# Designing a minibinder against an IrrE N-terminal-like domain

The starting design is a helical minibinder of 87 residues that lays its first and fourth helices against a largely hydrophobic surface of its target, an IrrE N-terminal-like domain-containing protein. All structures and binding changes here are computed predictions, not measurements.

Target sequence: MKVERMGEKAKAEIKVCGITYLVIVQEHFKAYDDERNLWGYCDYERQIIYVRESLSEERKRQVLIHELTHAMLQEAGYKEQDEDLVTRFSIILHQVLIDNPKLFNV

Starting binder: QNISAKELEKALIEAMKKNLPPEVTSKEGYEKVEEKAKTNPEAKKLYERAKANREEYEKAVKEGDKRAVLIKGMLYAPAMYMGLKIN

Binder helix 4 forms the core of the interface, with Leu70, Met74, Pro78 and Tyr81 spread across target Met72, Leu73, Leu85, Phe89, Ile92 and Leu93. Binder helix 1 covers target Ile92, while Arg49 on binder helix 3 reaches the target loop at Gly77 and Tyr78. Each mutant is made from the current lead, initially this design, and compared with it. Residues belong to the binder unless identified as the target's.

## Helix 4 and the hydrophobic core

Is the combination I3N, R49Y and M74Q harmful or helpful to the complex? It is predicted to be very harmful. In the current lead, Ile3 near the N-terminus touches target Asn100, Arg49 hydrogen-bonds to the backbone of target Gly77, and Met74 nestles among target Met72, Phe89, Ile92 and Leu93. The mutant cannot be placed reliably. A polar glutamine plausibly suits that oily patch poorly, though any of the edits could contribute.

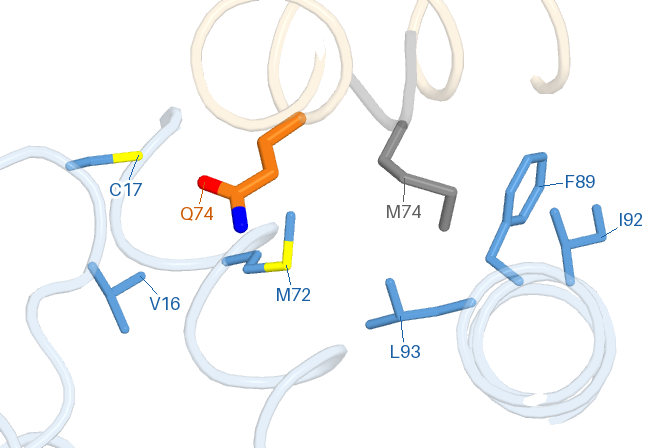
M74Q laid onto the earlier design's pose, with the old side chain gray, the new one orange, and target residues including Met72, Phe89, Ile92 and Leu93 blue. Dashes in these pictures mark polar contacts in a single prediction; the description keeps to bonds found in a majority of the models.

Could N19I, N53D and M74F weaken the interaction? Yes, they are predicted to weaken it. Asn19 on helix 1 originally lies against target Ile92, and Asn53 on helix 3 only grazes target Tyr78. Phenylalanine keeps position 74 hydrophobic, but its rigid ring may fit less easily than flexible methionine. Without a dependable model of this complex, that remains a guess.

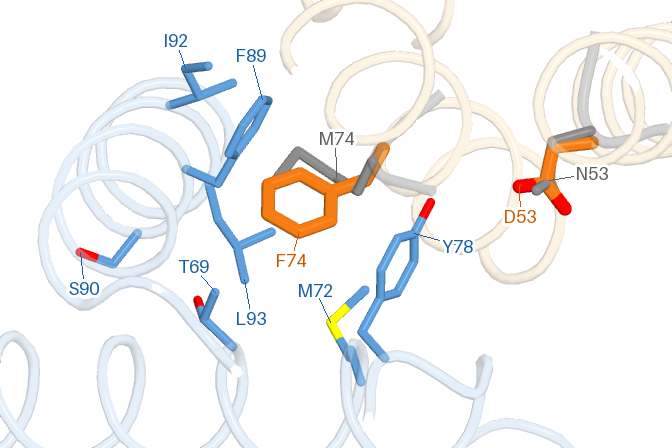
M74F and N53D, with target Met72, Tyr78, Phe89 and Leu93.

Does the mutant with M16F, N19I and L70I lose or gain affinity? It is expected to lose affinity. Met16 and Asn19 normally rest on target Ile92, and Leu70 on target Leu93 and Phe104. The new contacts are uncertain, but every replacement is hydrophobic, which suggests that oily character alone is not enough for this surface.

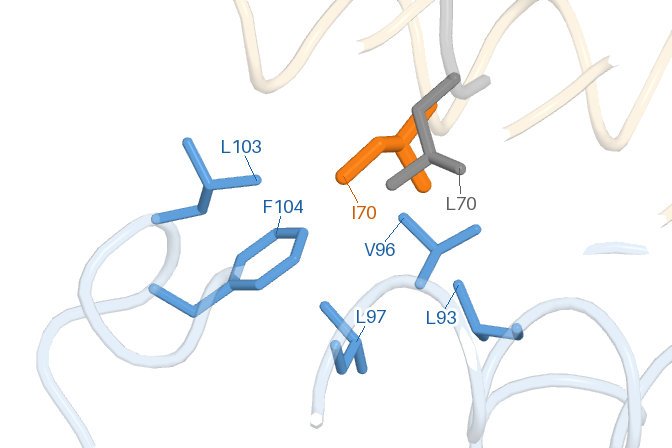
L70I, with target Leu93, Val96, Leu97 and Phe104.

How does the pair L8Y and L70Y fare against the target? It fares far worse in the prediction. Leu8 on helix 1 meets target Leu103, beside the patch that Leu70 covers. Tyrosines bring bulk and polar hydroxyls that this region may not accommodate, although no trustworthy arrangement emerges to show it.

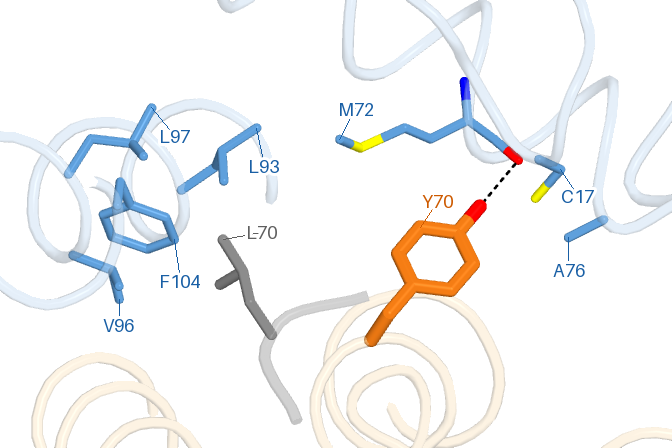
L70Y, with target Met72, Leu93, Val96 and Phe104.

Are M16I, N19V and L75M together harmful or helpful? They are harmful, as modelled. The first two put β-branched side chains, which helices generally disfavor, opposite target Ile92. The third replaces Leu75 on helix 4, which sits against target Ala76 and makes a backbone hydrogen bond to target Tyr78. The mutant's placement is too uncertain to reveal a cause, and the starting design remains the current lead.

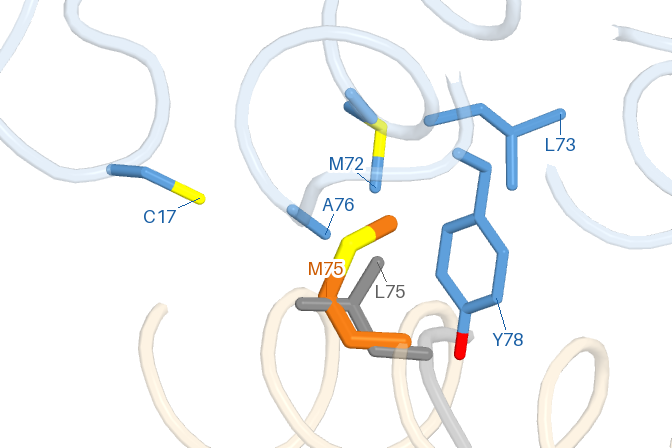
L75M, with target Met72, Leu73, Ala76 and Tyr78.

## Helix 1 and the target's Tyr78 loop

Could N19Y with R49K weaken the interaction? That is unlikely, as the pair is predicted to strengthen it. Tyr19 keeps the backbone hydrogen bond to target Arg88 and the contact with target Ile92, while also reaching target Ile91 and hydrogen-bonding to target Gln95. Lys49 stays against target Tyr78, but its hydrogen bond moves from the backbone of target Gly77 to that of Ala76. Either the wider coverage or the shifted bond could account for the gain. Both edits are carried forward.

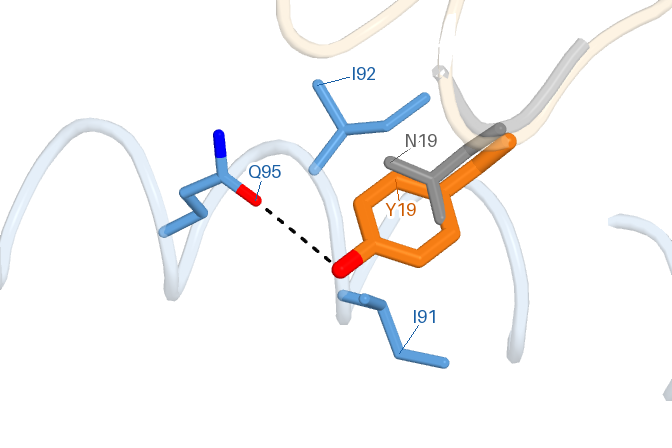
N19Y, with target Ile91, Ile92 and Gln95.

Do Q1S, M16F and Y19K bring a loss or a gain in affinity? They bring a predicted loss. Position 1 stays peripheral, and Phe16 adds target Phe89 to the existing contact with target Ile92, but Lys19 gives up target Ile91 and Gln95. Elsewhere, Met74 loses target Met72, and Tyr81 no longer lies against target Arg88 and Phe89. Changes on helix 1 may therefore unsettle helix 4.

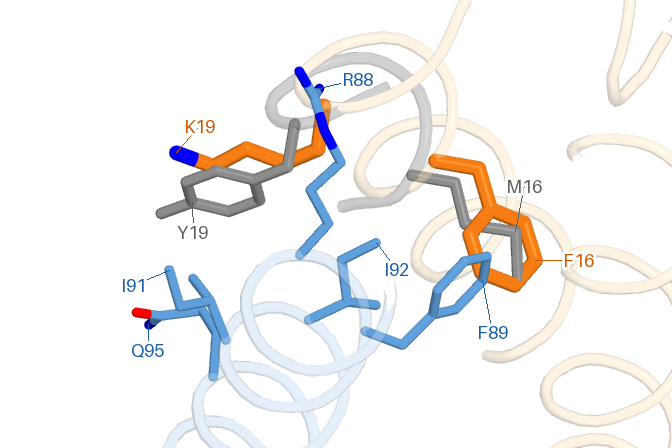
Y19K and M16F, with target Arg88, Phe89, Ile91, Ile92 and Gln95.

How does the mutant with Q1N, K72H and P78V compare with the current lead? It is predicted to fare far better. Position 1 only brushes the target, and position 72 on helix 4 has no lasting contact before or after. Val78 keeps proline's contacts with target Leu73, Tyr78 and Phe89 and adds target Leu85. Valine also restores the backbone NH that proline lacks, which may let helix 4 settle differently.

Consistent with that, Ile71 now meets target Met72 and Arg67 bonds to the backbone of target Leu103, while the hydrogen bonds from Leu75 to target Tyr78 and from Tyr81 to target Asp84 disappear. No mutant isolates P78V, so the gain belongs to the whole set, which enters the current lead.

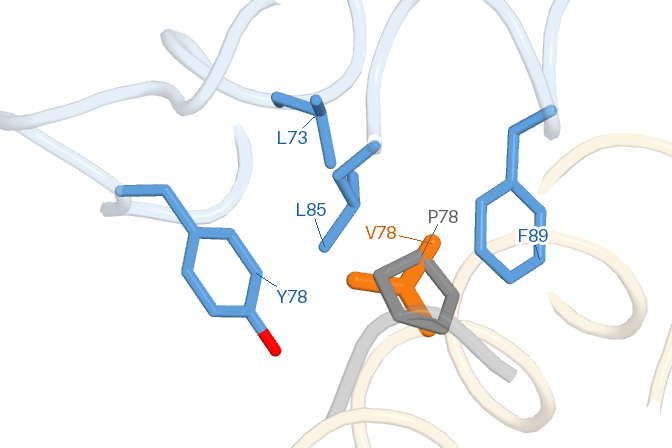
P78V, with target Leu73, Tyr78, Leu85 and Phe89.

## Along helix 4

Is the set A15L, L75I and Y81L harmful or helpful? It is computed to be very harmful. Ala15 on helix 1 skims target Ile92, Gln95 and Val96, and Leu75 touches target Met72 and Ala76. Tyr81 lies on target Leu85, Arg88 and Phe89 and hydrogen-bonds to that arginine. Leucine offers neither its ring nor its hydroxyl, a possible cost, though the mutant's binding geometry is unresolved.

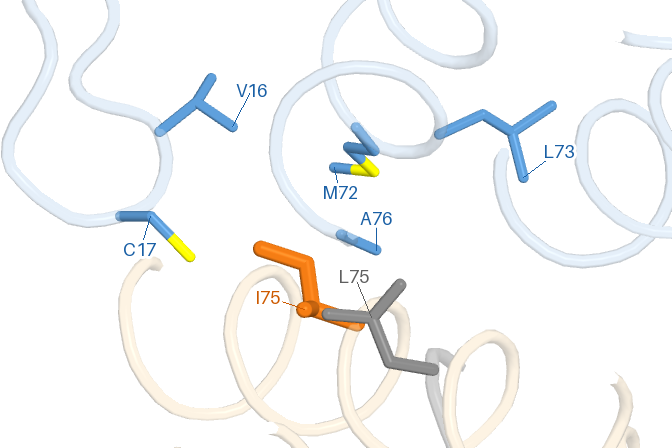
L75I, with target Cys17, Met72, Leu73 and Ala76.

Could V61L and I71M weaken the interaction? Probably not, since predicted binding stays similar. Position 61 on helix 3 remains off the interface. On helix 4, Met71 keeps isoleucine's contact with target Met72 but exchanges target Phe104 for Val16 and Cys17. This looks like an even trade of hydrophobic contacts, and the current lead stands.

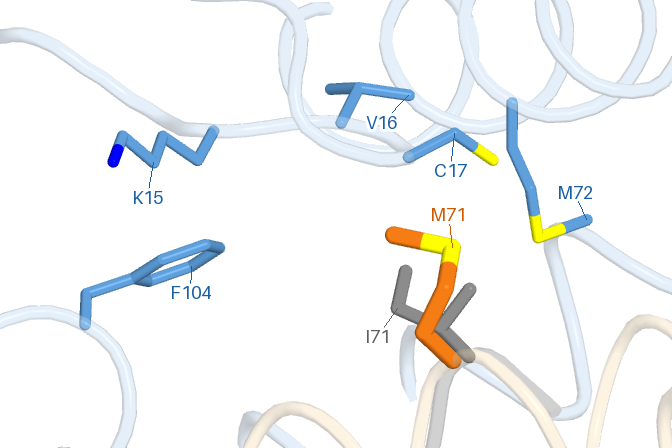
I71M, with target Val16, Cys17, Met72 and Phe104.

Does the mutant with Y19V, M74F and Y81L lose or gain affinity? It loses a great deal of predicted affinity. Val19 no longer reaches target Ile91 or Gln95. Phe74 picks up target Thr69 and Leu73 but leaves Ile92. Leu81 keeps only target Phe89, losing target Leu85 and the hydrogen bond to target Arg88. Y81L again accompanies a large drop, which suggests that the tyrosine matters without proving it.

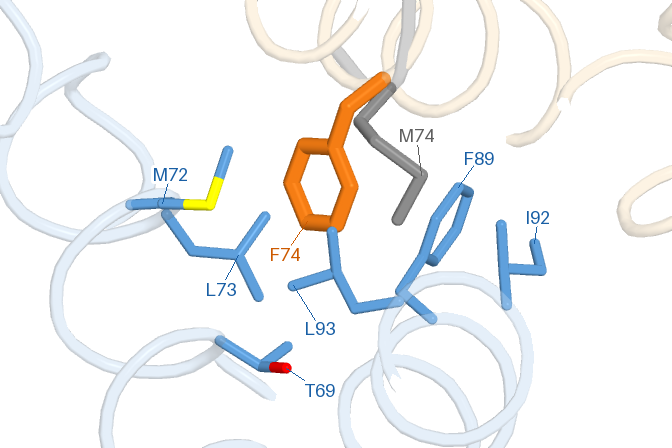
M74F, with target Thr69, Met72, Leu73, Phe89 and Ile92.

How does the combination V61L, K66L and K85A fare? It fares better, as computed. Leu66 on helix 4 touches target Leu103 just as lysine did, and an uncharged side chain may suit that hydrophobic partner better. Positions 61 and 85 have no persistent target contact before or after, so the contacts do little to explain the gain. All three edits join the current lead.

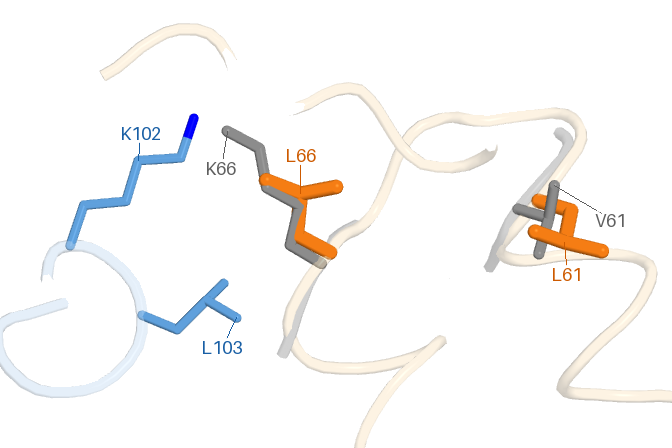
K66L and V61L, with target Lys102 and Leu103.

## The flanking helices and their borders with the core

Is L12R with K49R harmful or helpful? The pair is predicted to be very harmful. Leu12 on helix 1 lies at the fringe of target Ile92 and Val96, while Lys49 bonds to the backbone of target Ala76. No convincing complex emerges for the mutant. Because the starting design accommodates Arg49, a new charge in the hydrophobic surroundings of position 12 is a reasonable suspect, although the reversion may contribute too.

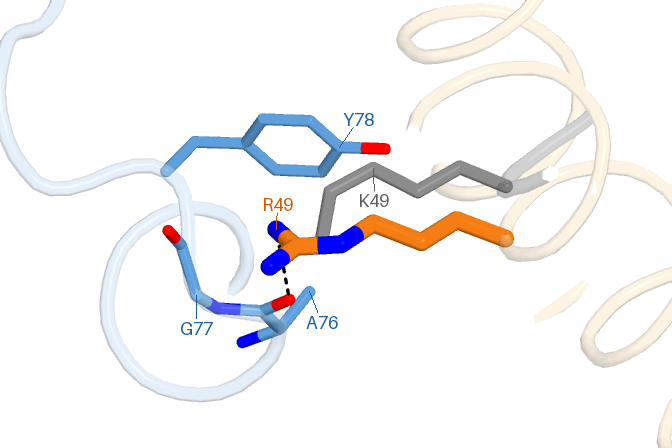
K49R, with target Ala76, Gly77 and Tyr78.

Could Y19A, R67E and I71E weaken the interaction? That is unlikely, as it is expected to stay similar. Ala19 loses target Ile91 and Gln95 but retains target Ile92 and the backbone bond to target Arg88. Glu67 gives up arginine's bonds to the backbone of target Lys15 and Val106, while Glu71 turns a glancing contact with target Cys17 into a hydrogen bond to its backbone. Either the changes offset each other or the lost contacts matter little. The edits are not kept.

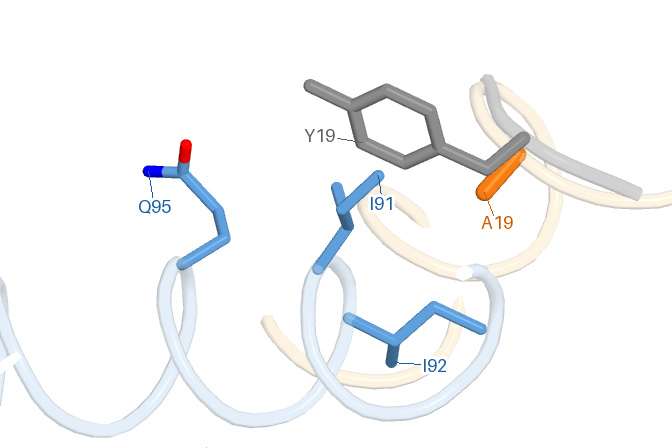
Y19A, with target Ile91, Ile92 and Gln95.

Do A11M, Y19W and M74I bring a loss or a gain in affinity? Neither is predicted. Position 11 on helix 1 stays marginal, and Trp19 reproduces tyrosine's contacts. Ile74 holds target Met72 and Ile92 but releases Phe89 and Leu93. Leu75 also loses target Met72, while Leu70 gains target Val96 and Leu97, perhaps compensating. The current lead is unchanged.

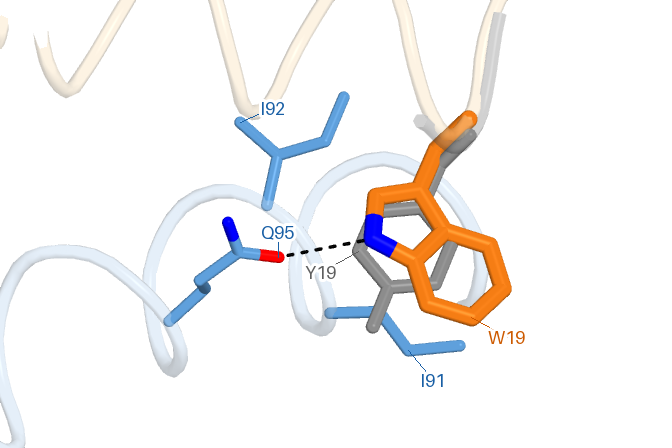
Y19W, with target Ile91, Ile92 and Gln95.

How does the mutant with L12K, K18Y and K49L fare? It fares far worse in the prediction. Lys18 on helix 1 only skirts target Gln95. Position 12 again receives a positive charge near target Ile92 and Val96, and a leucine side chain cannot replace the bond from Lys49 to target Ala76. Either could be costly, but the mutant has no reliable placement to help tell them apart.

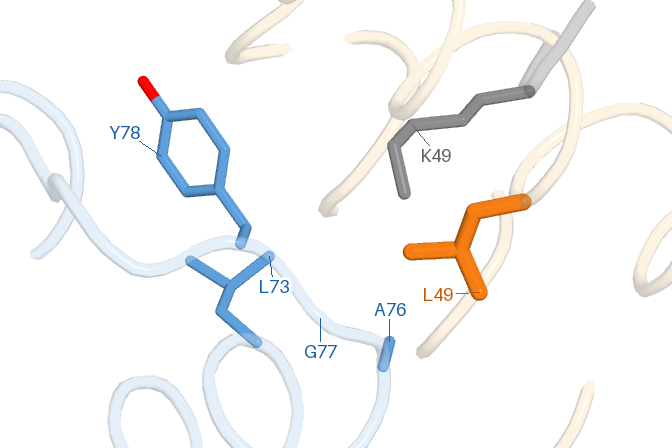
K49L, with target Leu73, Ala76, Gly77 and Tyr78.

Are N1Q, Y19K and A68K harmful or helpful? They are neither, with predicted binding roughly unchanged. Position 1 still grazes target Lys102, and position 68 on helix 4 stays out of steady contact. Lys19 loses the bond to target Gln95, but here it still lies along target Ile91 and Ile92. This suggests that Y19K alone need not explain its earlier result alongside Q1S and M16F. The current lead stays.

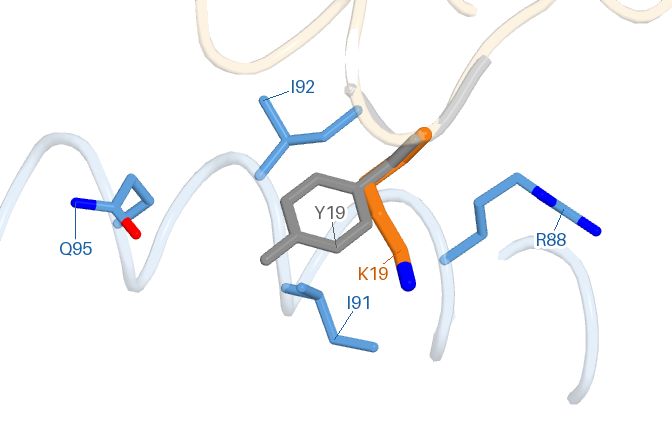
Y19K, with target Arg88, Ile91, Ile92 and Gln95.

Could L20I, L70F and Y81Q weaken the interaction? Yes, they are predicted to weaken it greatly. Leu20, in the loop after helix 1, spans target Arg88, Phe89 and Ile92, whereas isoleucine keeps only target Phe89. Gln81 loses tyrosine's hydrogen bond and scarcely reaches target Arg88 and Phe89. Phe70 adds target Val96 and Phe104, but Met74 loses target Leu93. The added contacts apparently cannot make up for thinner packing around target Arg88.

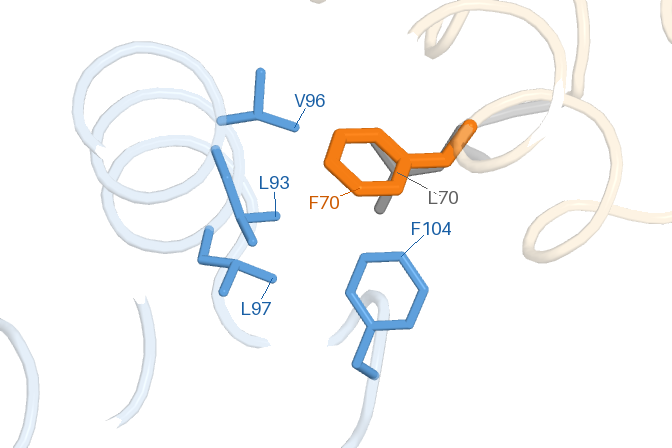
L70F, with target Leu93, Val96, Leu97 and Phe104.

## The whole interface

The best design overall carries Q1N, N19Y, R49K, V61L, K66L, K72H, P78V and K85A. It is predicted to bind far better than the starting design, and its interface is modelled with confidence.

Final binder: NNISAKELEKALIEAMKKYLPPEVTSKEGYEKVEEKAKTNPEAKKLYEKAKANREEYEKALKEGDLRAVLIHGMLYAVAMYMGLAIN

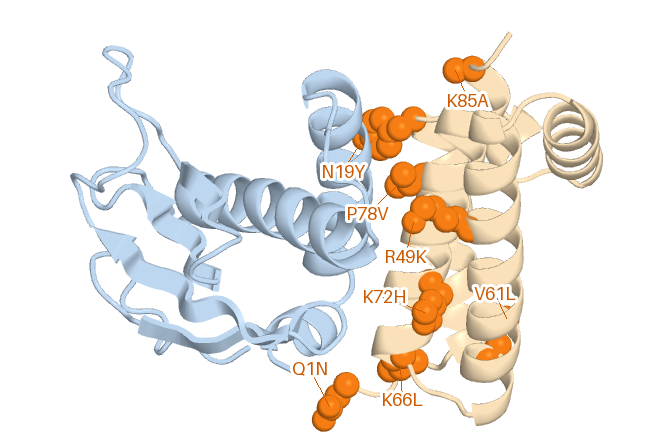
The whole final complex, with the target pale blue, the binder pale orange, and side chains that differ from the start as orange spheres.

The predictions favor a hydrophobic face on helix 4, with Leu70, Met74, Leu75 and Val78 covering target Met72, Leu73, Ala76, Phe89 and Leu93. Valine in place of proline at 78 accompanies the largest gain, and leucine at 66, facing target Leu103, accompanies another. Around target Arg88, they favor Leu20 and a tyrosine at 81 that can both pack and hydrogen-bond.

On the flanks, the predictions favor Met16 against target Ile92 and a lysine at 49 that donates a hydrogen bond to the target backbone. Position 19 is more permissive. Tyrosine reaches target Ile91 and Gln95, but tryptophan, lysine and alanine all appear in neutral mutants.

The predictions argue against positive charge at 12, glutamine or phenylalanine at 74, β-branched residues at 19, and replacing Leu70, Leu75 or Tyr81. Each of those edits comes with others, so these cautions are inferred from combinations.